Scientist: An arginine on a loop of the target, a bacterial pentapeptide repeat-containing protein, meets the framework, CDR2 and CDR3 of the starting nanobody all at once.

The target sequence is: MNKPVIKPDPLYQLLRNEDIKSFNEQRHKMDTSDLQSGDYRGRDLRNMDAEGLDFRDSYFRNADLSGIDFRNTNLEGASLLDAKLSGTYFPKELSAQEIRLSLETGTRLRYTEEP

The starting nanobody is: QVQLQESGGGLVQPGGSLRLSCAASGFTFSSEIMSWVRQAPGKGLEVVSDIYPDPNNIYYADSVRGRFTISRDNAKNTLYLQMNSLKPEDTAVYYCAKDDYGDNIDELEYRGPGTQVTVSS

A model of the two together, with the target as the first chain:
Amino acid sequence: MNKPVIKPDPLYQLLRNEDIKSFNEQRHKMDTSDLQSGDYRGRDLRNMDAEGLDFRDSYFRNADLSGIDFRNTNLEGASLLDAKLSGTYFPKELSAQEIRLSLETGTRLRYTEEP
Amino acid sequence: QVQLQESGGGLVQPGGSLRLSCAASGFTFSSEIMSWVRQAPGKGLEVVSDIYPDPNNIYYADSVRGRFTISRDNAKNTLYLQMNSLKPEDTAVYYCAKDDYGDNIDELEYRGPGTQVTVSS
């Protein structure tokens, strides 16, 4: 059983501190990042450039994810209980019903191959 | 072995206040995220509040924001919940929990036996 983790990764810390501008600038200057299984609960992450990021098994309870484009982001196993999702784009592997289930009950997002 | 023991519940009138305490042992309290979780009659579990090892990092459910205050004393291994402006809807058993359930409260493993809070006119 995984638990939310406060990670030492420098890019993770920028997100955890809600320094999204620096995150967007610095993510292209680093070869690797460790963002999986991270605790992002309650964070305002709006304006994050999420392209190509790996957030598998991460925790977004009560986070503000409004307007973020996650279409090319790995969200498998993440959870969204009470997150703000206005205008948020999701990977095609996630049905609207799967997203709603995680939003309402905190279950982990399960990818599907095709509708 | 993780041990959590709540106290401070009771019967109060609407608008009243209570302060809950939770004594913790069997783990490194100061490095864990701690939670208050409640169960109203006939309802499922609801996360009321979380507090991180950095105590400026706090979550409140919308239903209690502005009325309840979570705090911790790491020197005493004690978690607190100050509950003000209590409403009948706050009637529940309140549990102290170690937050290793993430976003899904059904995965909760470590909580105390709970303390009853009853708000009745």

What holds them together?

Colleague: That arginine is R61, and it forms salt bridges with binder D50 and D99. D99 also pairs with target R41, while binder Y52 lies against target I6, R16 and D39. All structures and outcomes here are computed predictions, with no experimental measurement behind them. Numbering runs sequentially along each chain, not by an antibody scheme, and each design is compared with its parent, the best one so far.

Scientist: What comes of Y to K at position 52 in CDR2, with D to L at position 103 in CDR3?

Colleague: The modelled interface deteriorates sharply, leaving no reliable placement. In the parent, Y52 hydrogen-bonds to target D39 and R41, and D103 to target S79 and the backbone of F60 and R61. Either mutation could be responsible.

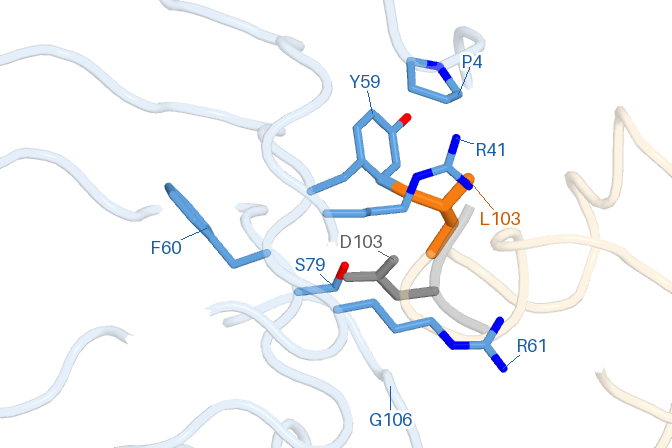
D to L at position 103 near target Y59, R61 and S79, with the old side chain gray, the new one orange and target residues blue. Only one of the repeated predictions is pictured each time, with dashes for its possible hydrogen bonds; only those that persist from model to model count as bonds in the text.

Scientist: And D to G at position 50 with Y to P at position 52, both in CDR2?

Colleague: Again the modelled interface deteriorates greatly, and the pose is uncertain. The acid that pairs with target R61 disappears along with the aromatic ring, so their effects cannot be separated.

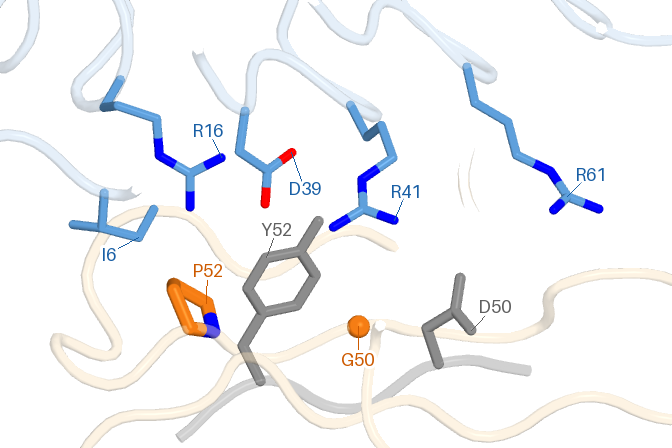
D to G at position 50 and Y to P at position 52, with target I6, R16, D39, R41 and R61.

Scientist: What about G to P at position 102 in CDR3?

Colleague: The modelled interface improves, and this design becomes the parent. Glycine's backbone hydrogen bonds to target R41 and R61 go, and proline makes no lasting contact. However, binder Y101 now rests on target K3 and P4, and the backbone of binder I58 bonds to target R43. Proline restricts the backbone, so it may favor a useful loop shape.

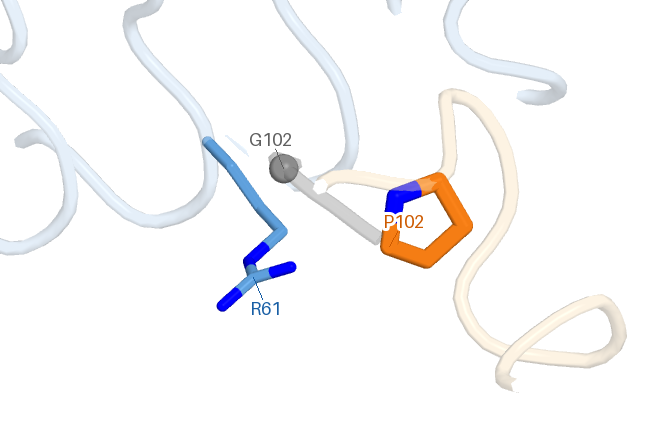
G to P at position 102 near target R61, with the old binder overlaid on the new pose.

Scientist: Next door, how does Y to E at position 101 fare?

Colleague: The modelled interface deteriorates. Glutamate trades the packing on target K3 and P4 for a salt bridge with R108, and the binder shifts, losing its bond to target R43. The new charge pair apparently does not repay the rearrangement.

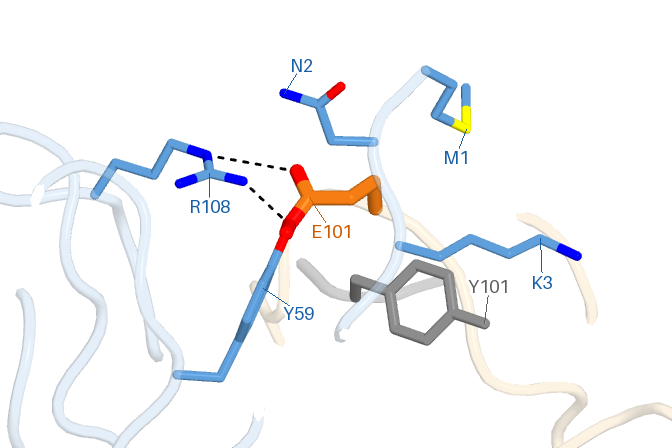
Y to E at position 101 with target K3, Y59 and R108, the old binder overlaid on the new pose.

Scientist: In CDR2, what about N to Y at position 57 plus I to K at position 58?

Colleague: The modelled interface deteriorates severely, with no dependable pose. The parent's N57 hydrogen-bonds to target R16, and its I58 backbone to R43. This pair alone cannot show which mutation does the damage.

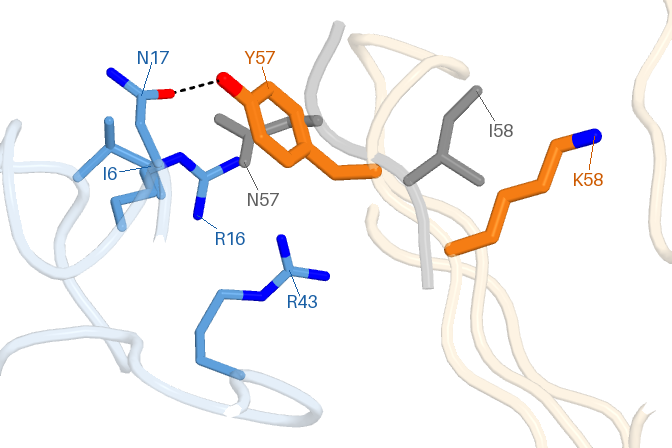
N to Y at position 57 and I to K at position 58, near target R16 and R43.

Scientist: And Y to T at position 59 of the binder, also in CDR2?

Colleague: Here the modelled interface deteriorates. Tyrosine covers target G42 and N62, whereas threonine reaches only G42. New CDR3 backbone bonds to target T105 and T107 do not appear to make up for the shorter reach.

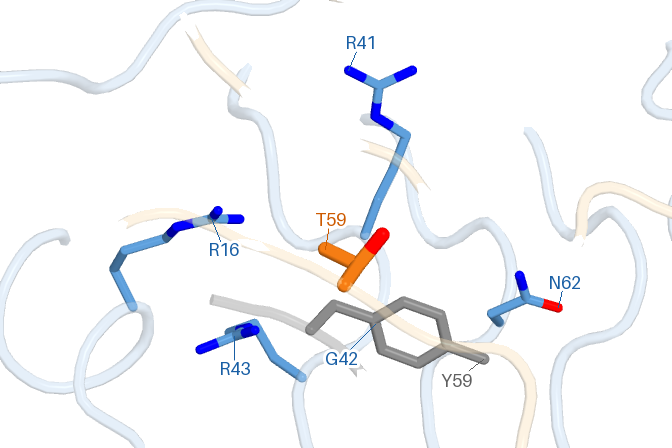
Y to T at position 59, with target G42, R43 and N62.

Scientist: What does Y to E at position 59 do?

Colleague: It makes the modelled interface deteriorate steeply. Glutamate gives up the ring's packing for a salt bridge with target R43. The pose moves, breaking the pairs between binder D99 and target R41 and between binder D62 and target K84. One new salt bridge can come at the expense of established ones.

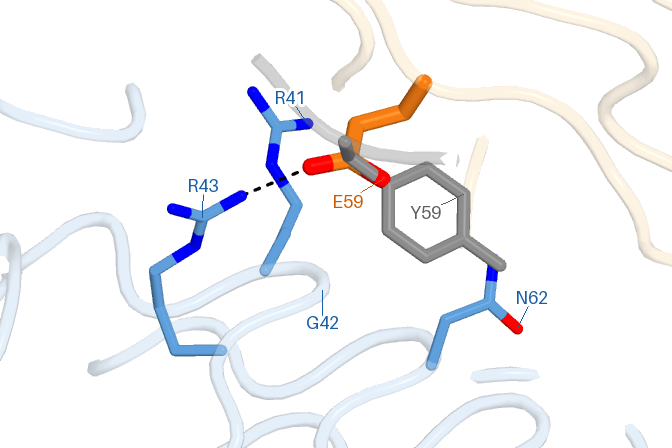
Y to E at position 59, beside target R41, G42, R43 and N62.

Scientist: How about I to K at position 58 on its own?

Colleague: The modelled interface deteriorates drastically, and this mutation suffices to unsettle the pose. The parent's bond to target R43 uses the backbone, which lysine retains, so that contact does not explain it. Positive charge near an arginine-rich surface may contribute.

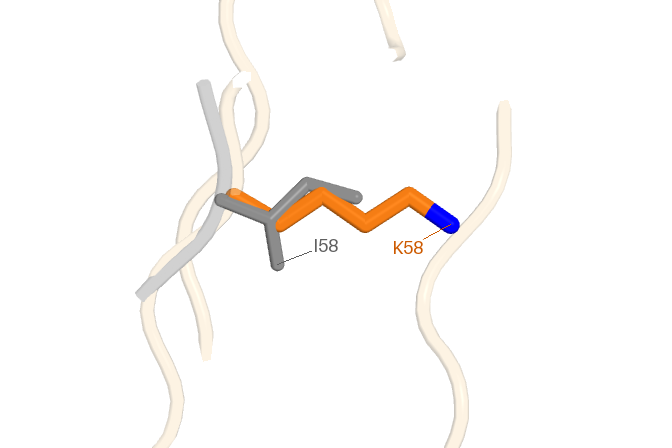
I to K at position 58, overlaid on the parent's pose, with no target residue close enough to draw.

Scientist: In CDR3, what follows from Y to T at position 101 with D to G at position 103?

Colleague: The modelled interface deteriorates heavily, and no trustworthy placement emerges. The ring lying on target K3 and P4 is removed, while D103 only grazes target L81, T105 and G106 in this parent. Glycine might loosen the loop, but neither mutation is isolated.

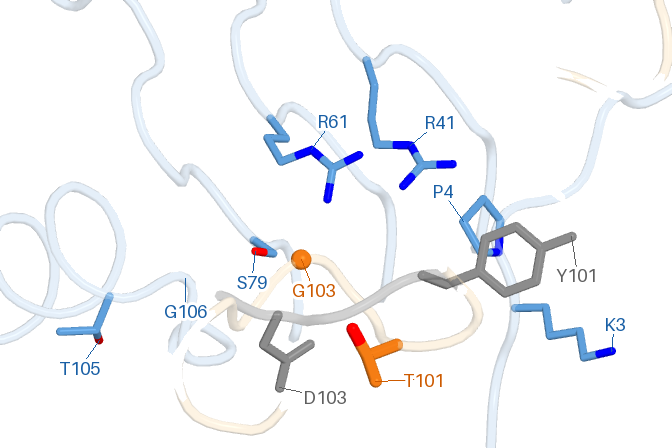
Y to T at position 101 and D to G at position 103, with target K3, P4, T105 and G106.

Scientist: And Y to S at position 59?

Colleague: The modelled interface deteriorates. Serine merely brushes target R41, G42 and R43. Like threonine, it offers a hydroxyl without a ring, which suggests that tyrosine's broad reach across target G42 and N62 is what counts.

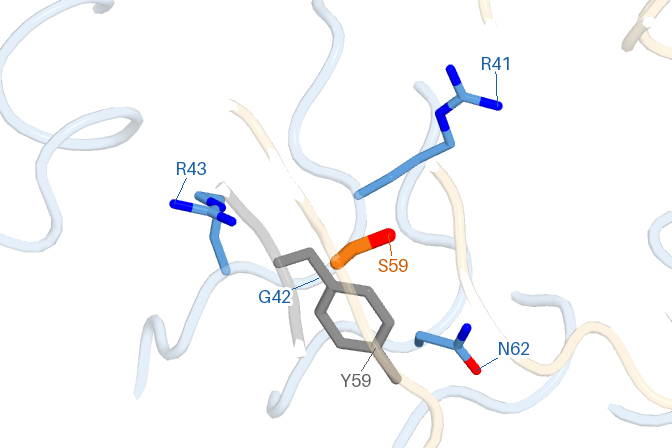
Y to S at position 59, near target R41, G42, R43 and N62.

Scientist: What about D to G at position 99 in CDR3?

Colleague: The modelled interface deteriorates greatly, and the binder has no convincing position. Glycine cannot keep the salt bridge with target R41, a likely anchor, though extra loop flexibility could matter too.

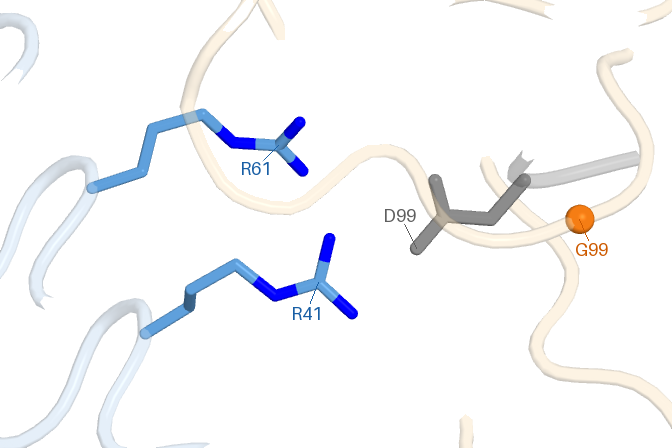
D to G at position 99, overlaid on the parent's pose beside target R41 and R61.

Scientist: How does I to W at position 58 turn out?

Colleague: A large deterioration of the modelled interface follows. The backbone now bonds to target R16 as well as R43, but the binder shifts. Its D50 swaps target R61 for R41, its N57 loses target R16, and its Y59 leaves target N62. The bulky ring may disturb how CDR2 sits.

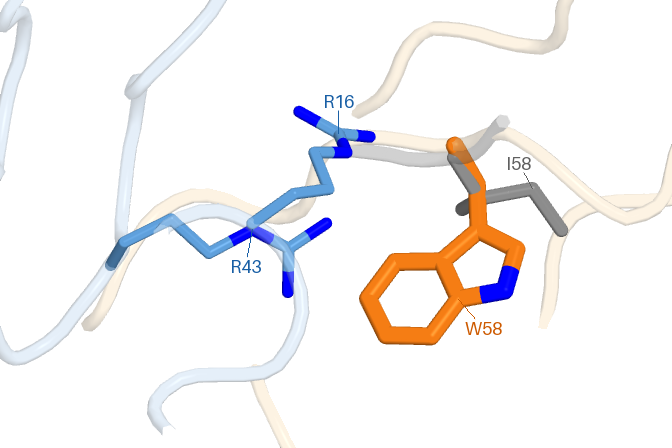
I to W at position 58 near target R16 and R43, with the old binder overlaid on the new pose.

Scientist: And N to L at position 57?

Colleague: The modelled interface deteriorates sharply, without a settled pose. Leucine is close to asparagine in size, but its side chain cannot hydrogen-bond to target R16, suggesting that this spot needs a polar partner.

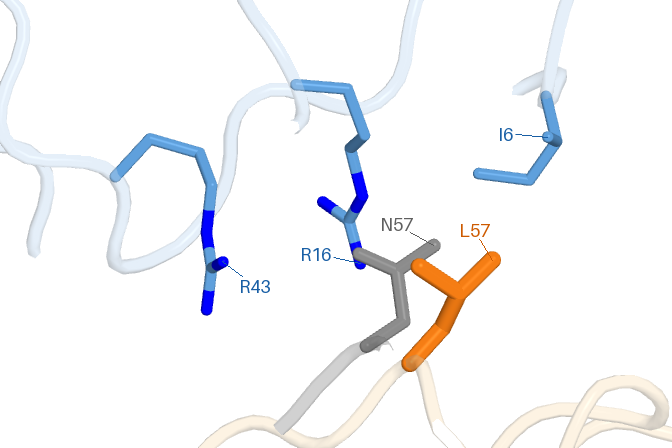
N to L at position 57, with target I6, R16 and R43.

Scientist: What happens with Y to Q at position 101?

Colleague: The modelled interface deteriorates severely, and the binder's placement is in doubt. Glutamine lacks the flat ring that rests on target K3 and P4, so this parent seems to rely on that packing.

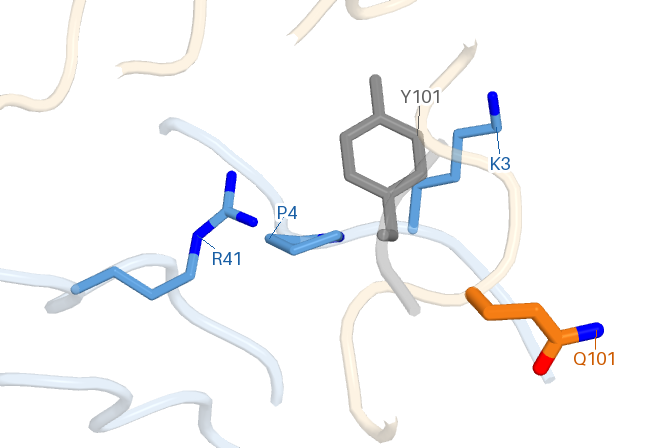
Y to Q at position 101, with target K3, P4 and R41.

Scientist: What about N to D at position 57?

Colleague: The modelled interface improves, making this the parent, with P102 retained. The hydrogen bond to target R16 becomes a salt bridge, and binder N104 gains a bond to the backbone of target T105. Aspartate probably suits because it adds complementary charge with almost no change in shape.

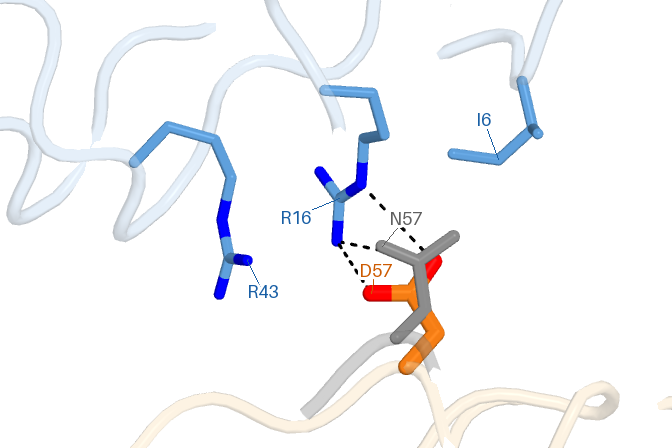
N to D at position 57, with target I6, R16 and R43.

Scientist: How does D to F at position 57 fare alongside Y to D at position 101?

Colleague: The modelled interface deteriorates drastically, with no clear pose. Phenylalanine cannot form the salt bridge with target R16, and aspartate has no ring to lay on target K3 and P4. Either loss, or both, could account for it.

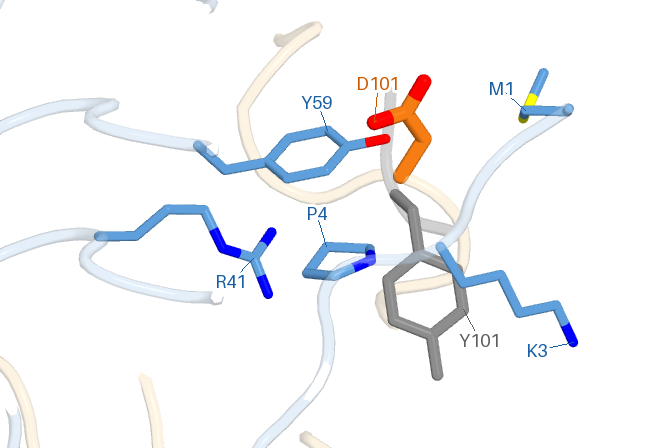
Y to D at position 101, overlaid on the parent's pose near target K3, P4, R41 and Y59.

Scientist: And P to G at position 55 with N to D at position 56, in CDR2?

Colleague: The modelled interface deteriorates. Neither position touches the target consistently, before or after. Elsewhere, binder D57 gains a salt bridge with target R43, but binder Y52 stops packing against target D39. The effect is probably indirect, perhaps through the shape of the loop.

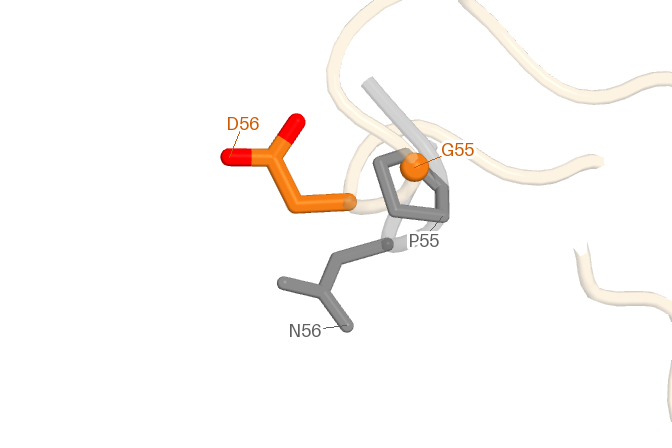
P to G at position 55 and N to D at position 56, with no target residue near enough to draw.

Scientist: What comes of Y to G at position 101 with D to V at position 103?

Colleague: The modelled interface improves, and both mutations are kept. Glycine only skims target P4, R41 and Y59. Valine gives up the salt bridge that this parent's D103 makes with target R108 and instead nestles against target Y59, S79, G106 and R108. Binder V47 gains packing on target R61, while binder N104 loses its bond to target T105. A compact nonpolar side chain may suit this patch, and glycine may let the loop adjust, but neither can be credited alone.

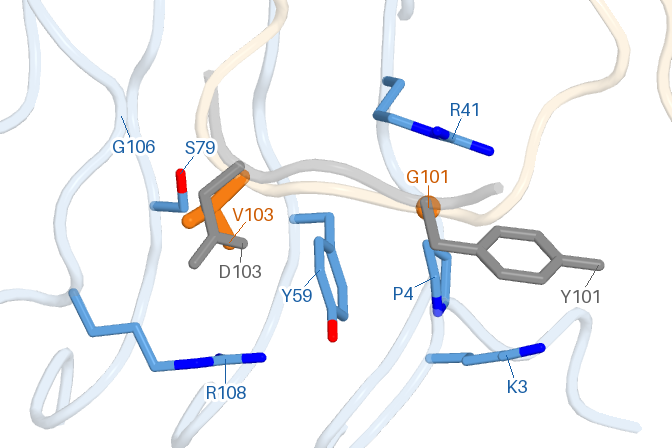
Y to G at position 101 and D to V at position 103, with target P4, R41, Y59, S79, G106 and R108.

Scientist: Which design ranks highest overall?

Colleague: That one, whose modelled interface is confidently placed and greatly improved over the start. It carries N to D at position 57, Y to G at position 101, G to P at position 102 and D to V at position 103.

Its sequence is: QVQLQESGGGLVQPGGSLRLSCAASGFTFSSEIMSWVRQAPGKGLEVVSDIYPDPNDIYYADSVRGRFTISRDNAKNTLYLQMNSLKPEDTAVYYCAKDDGPVNIDELEYRGPGTQVTVSS

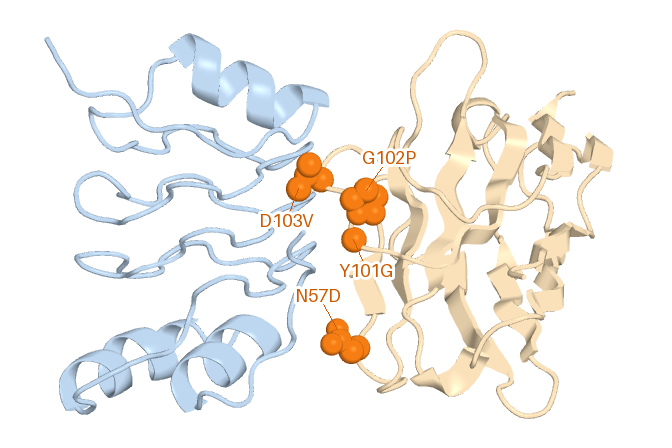
The whole final complex, with the target pale blue, the binder pale orange and the side chains that differ from the start as orange spheres.

Scientist: So what does this target want from a binder?

Colleague: The predictions favor well-placed acids facing its basic residues: binder D50 with target R61, D57 with target R16, D99 with target R41 and framework D62 with target K84. They also favor tyrosine at binder position 52, against target I6, R16 and D39, and at binder position 59, across target G42 and N62. In CDR3 they prefer proline at 102, flanked by glycine at 101 and valine at 103 as a pair.

They disfavor leucine at binder position 57, lysine or tryptophan at 58, small or acidic residues at 59, glycine at 99, and glutamate or glutamine as a lone replacement for tyrosine at 101. An added acid is not enough by itself: a new salt bridge appears to help only when the pose and the surrounding packing survive.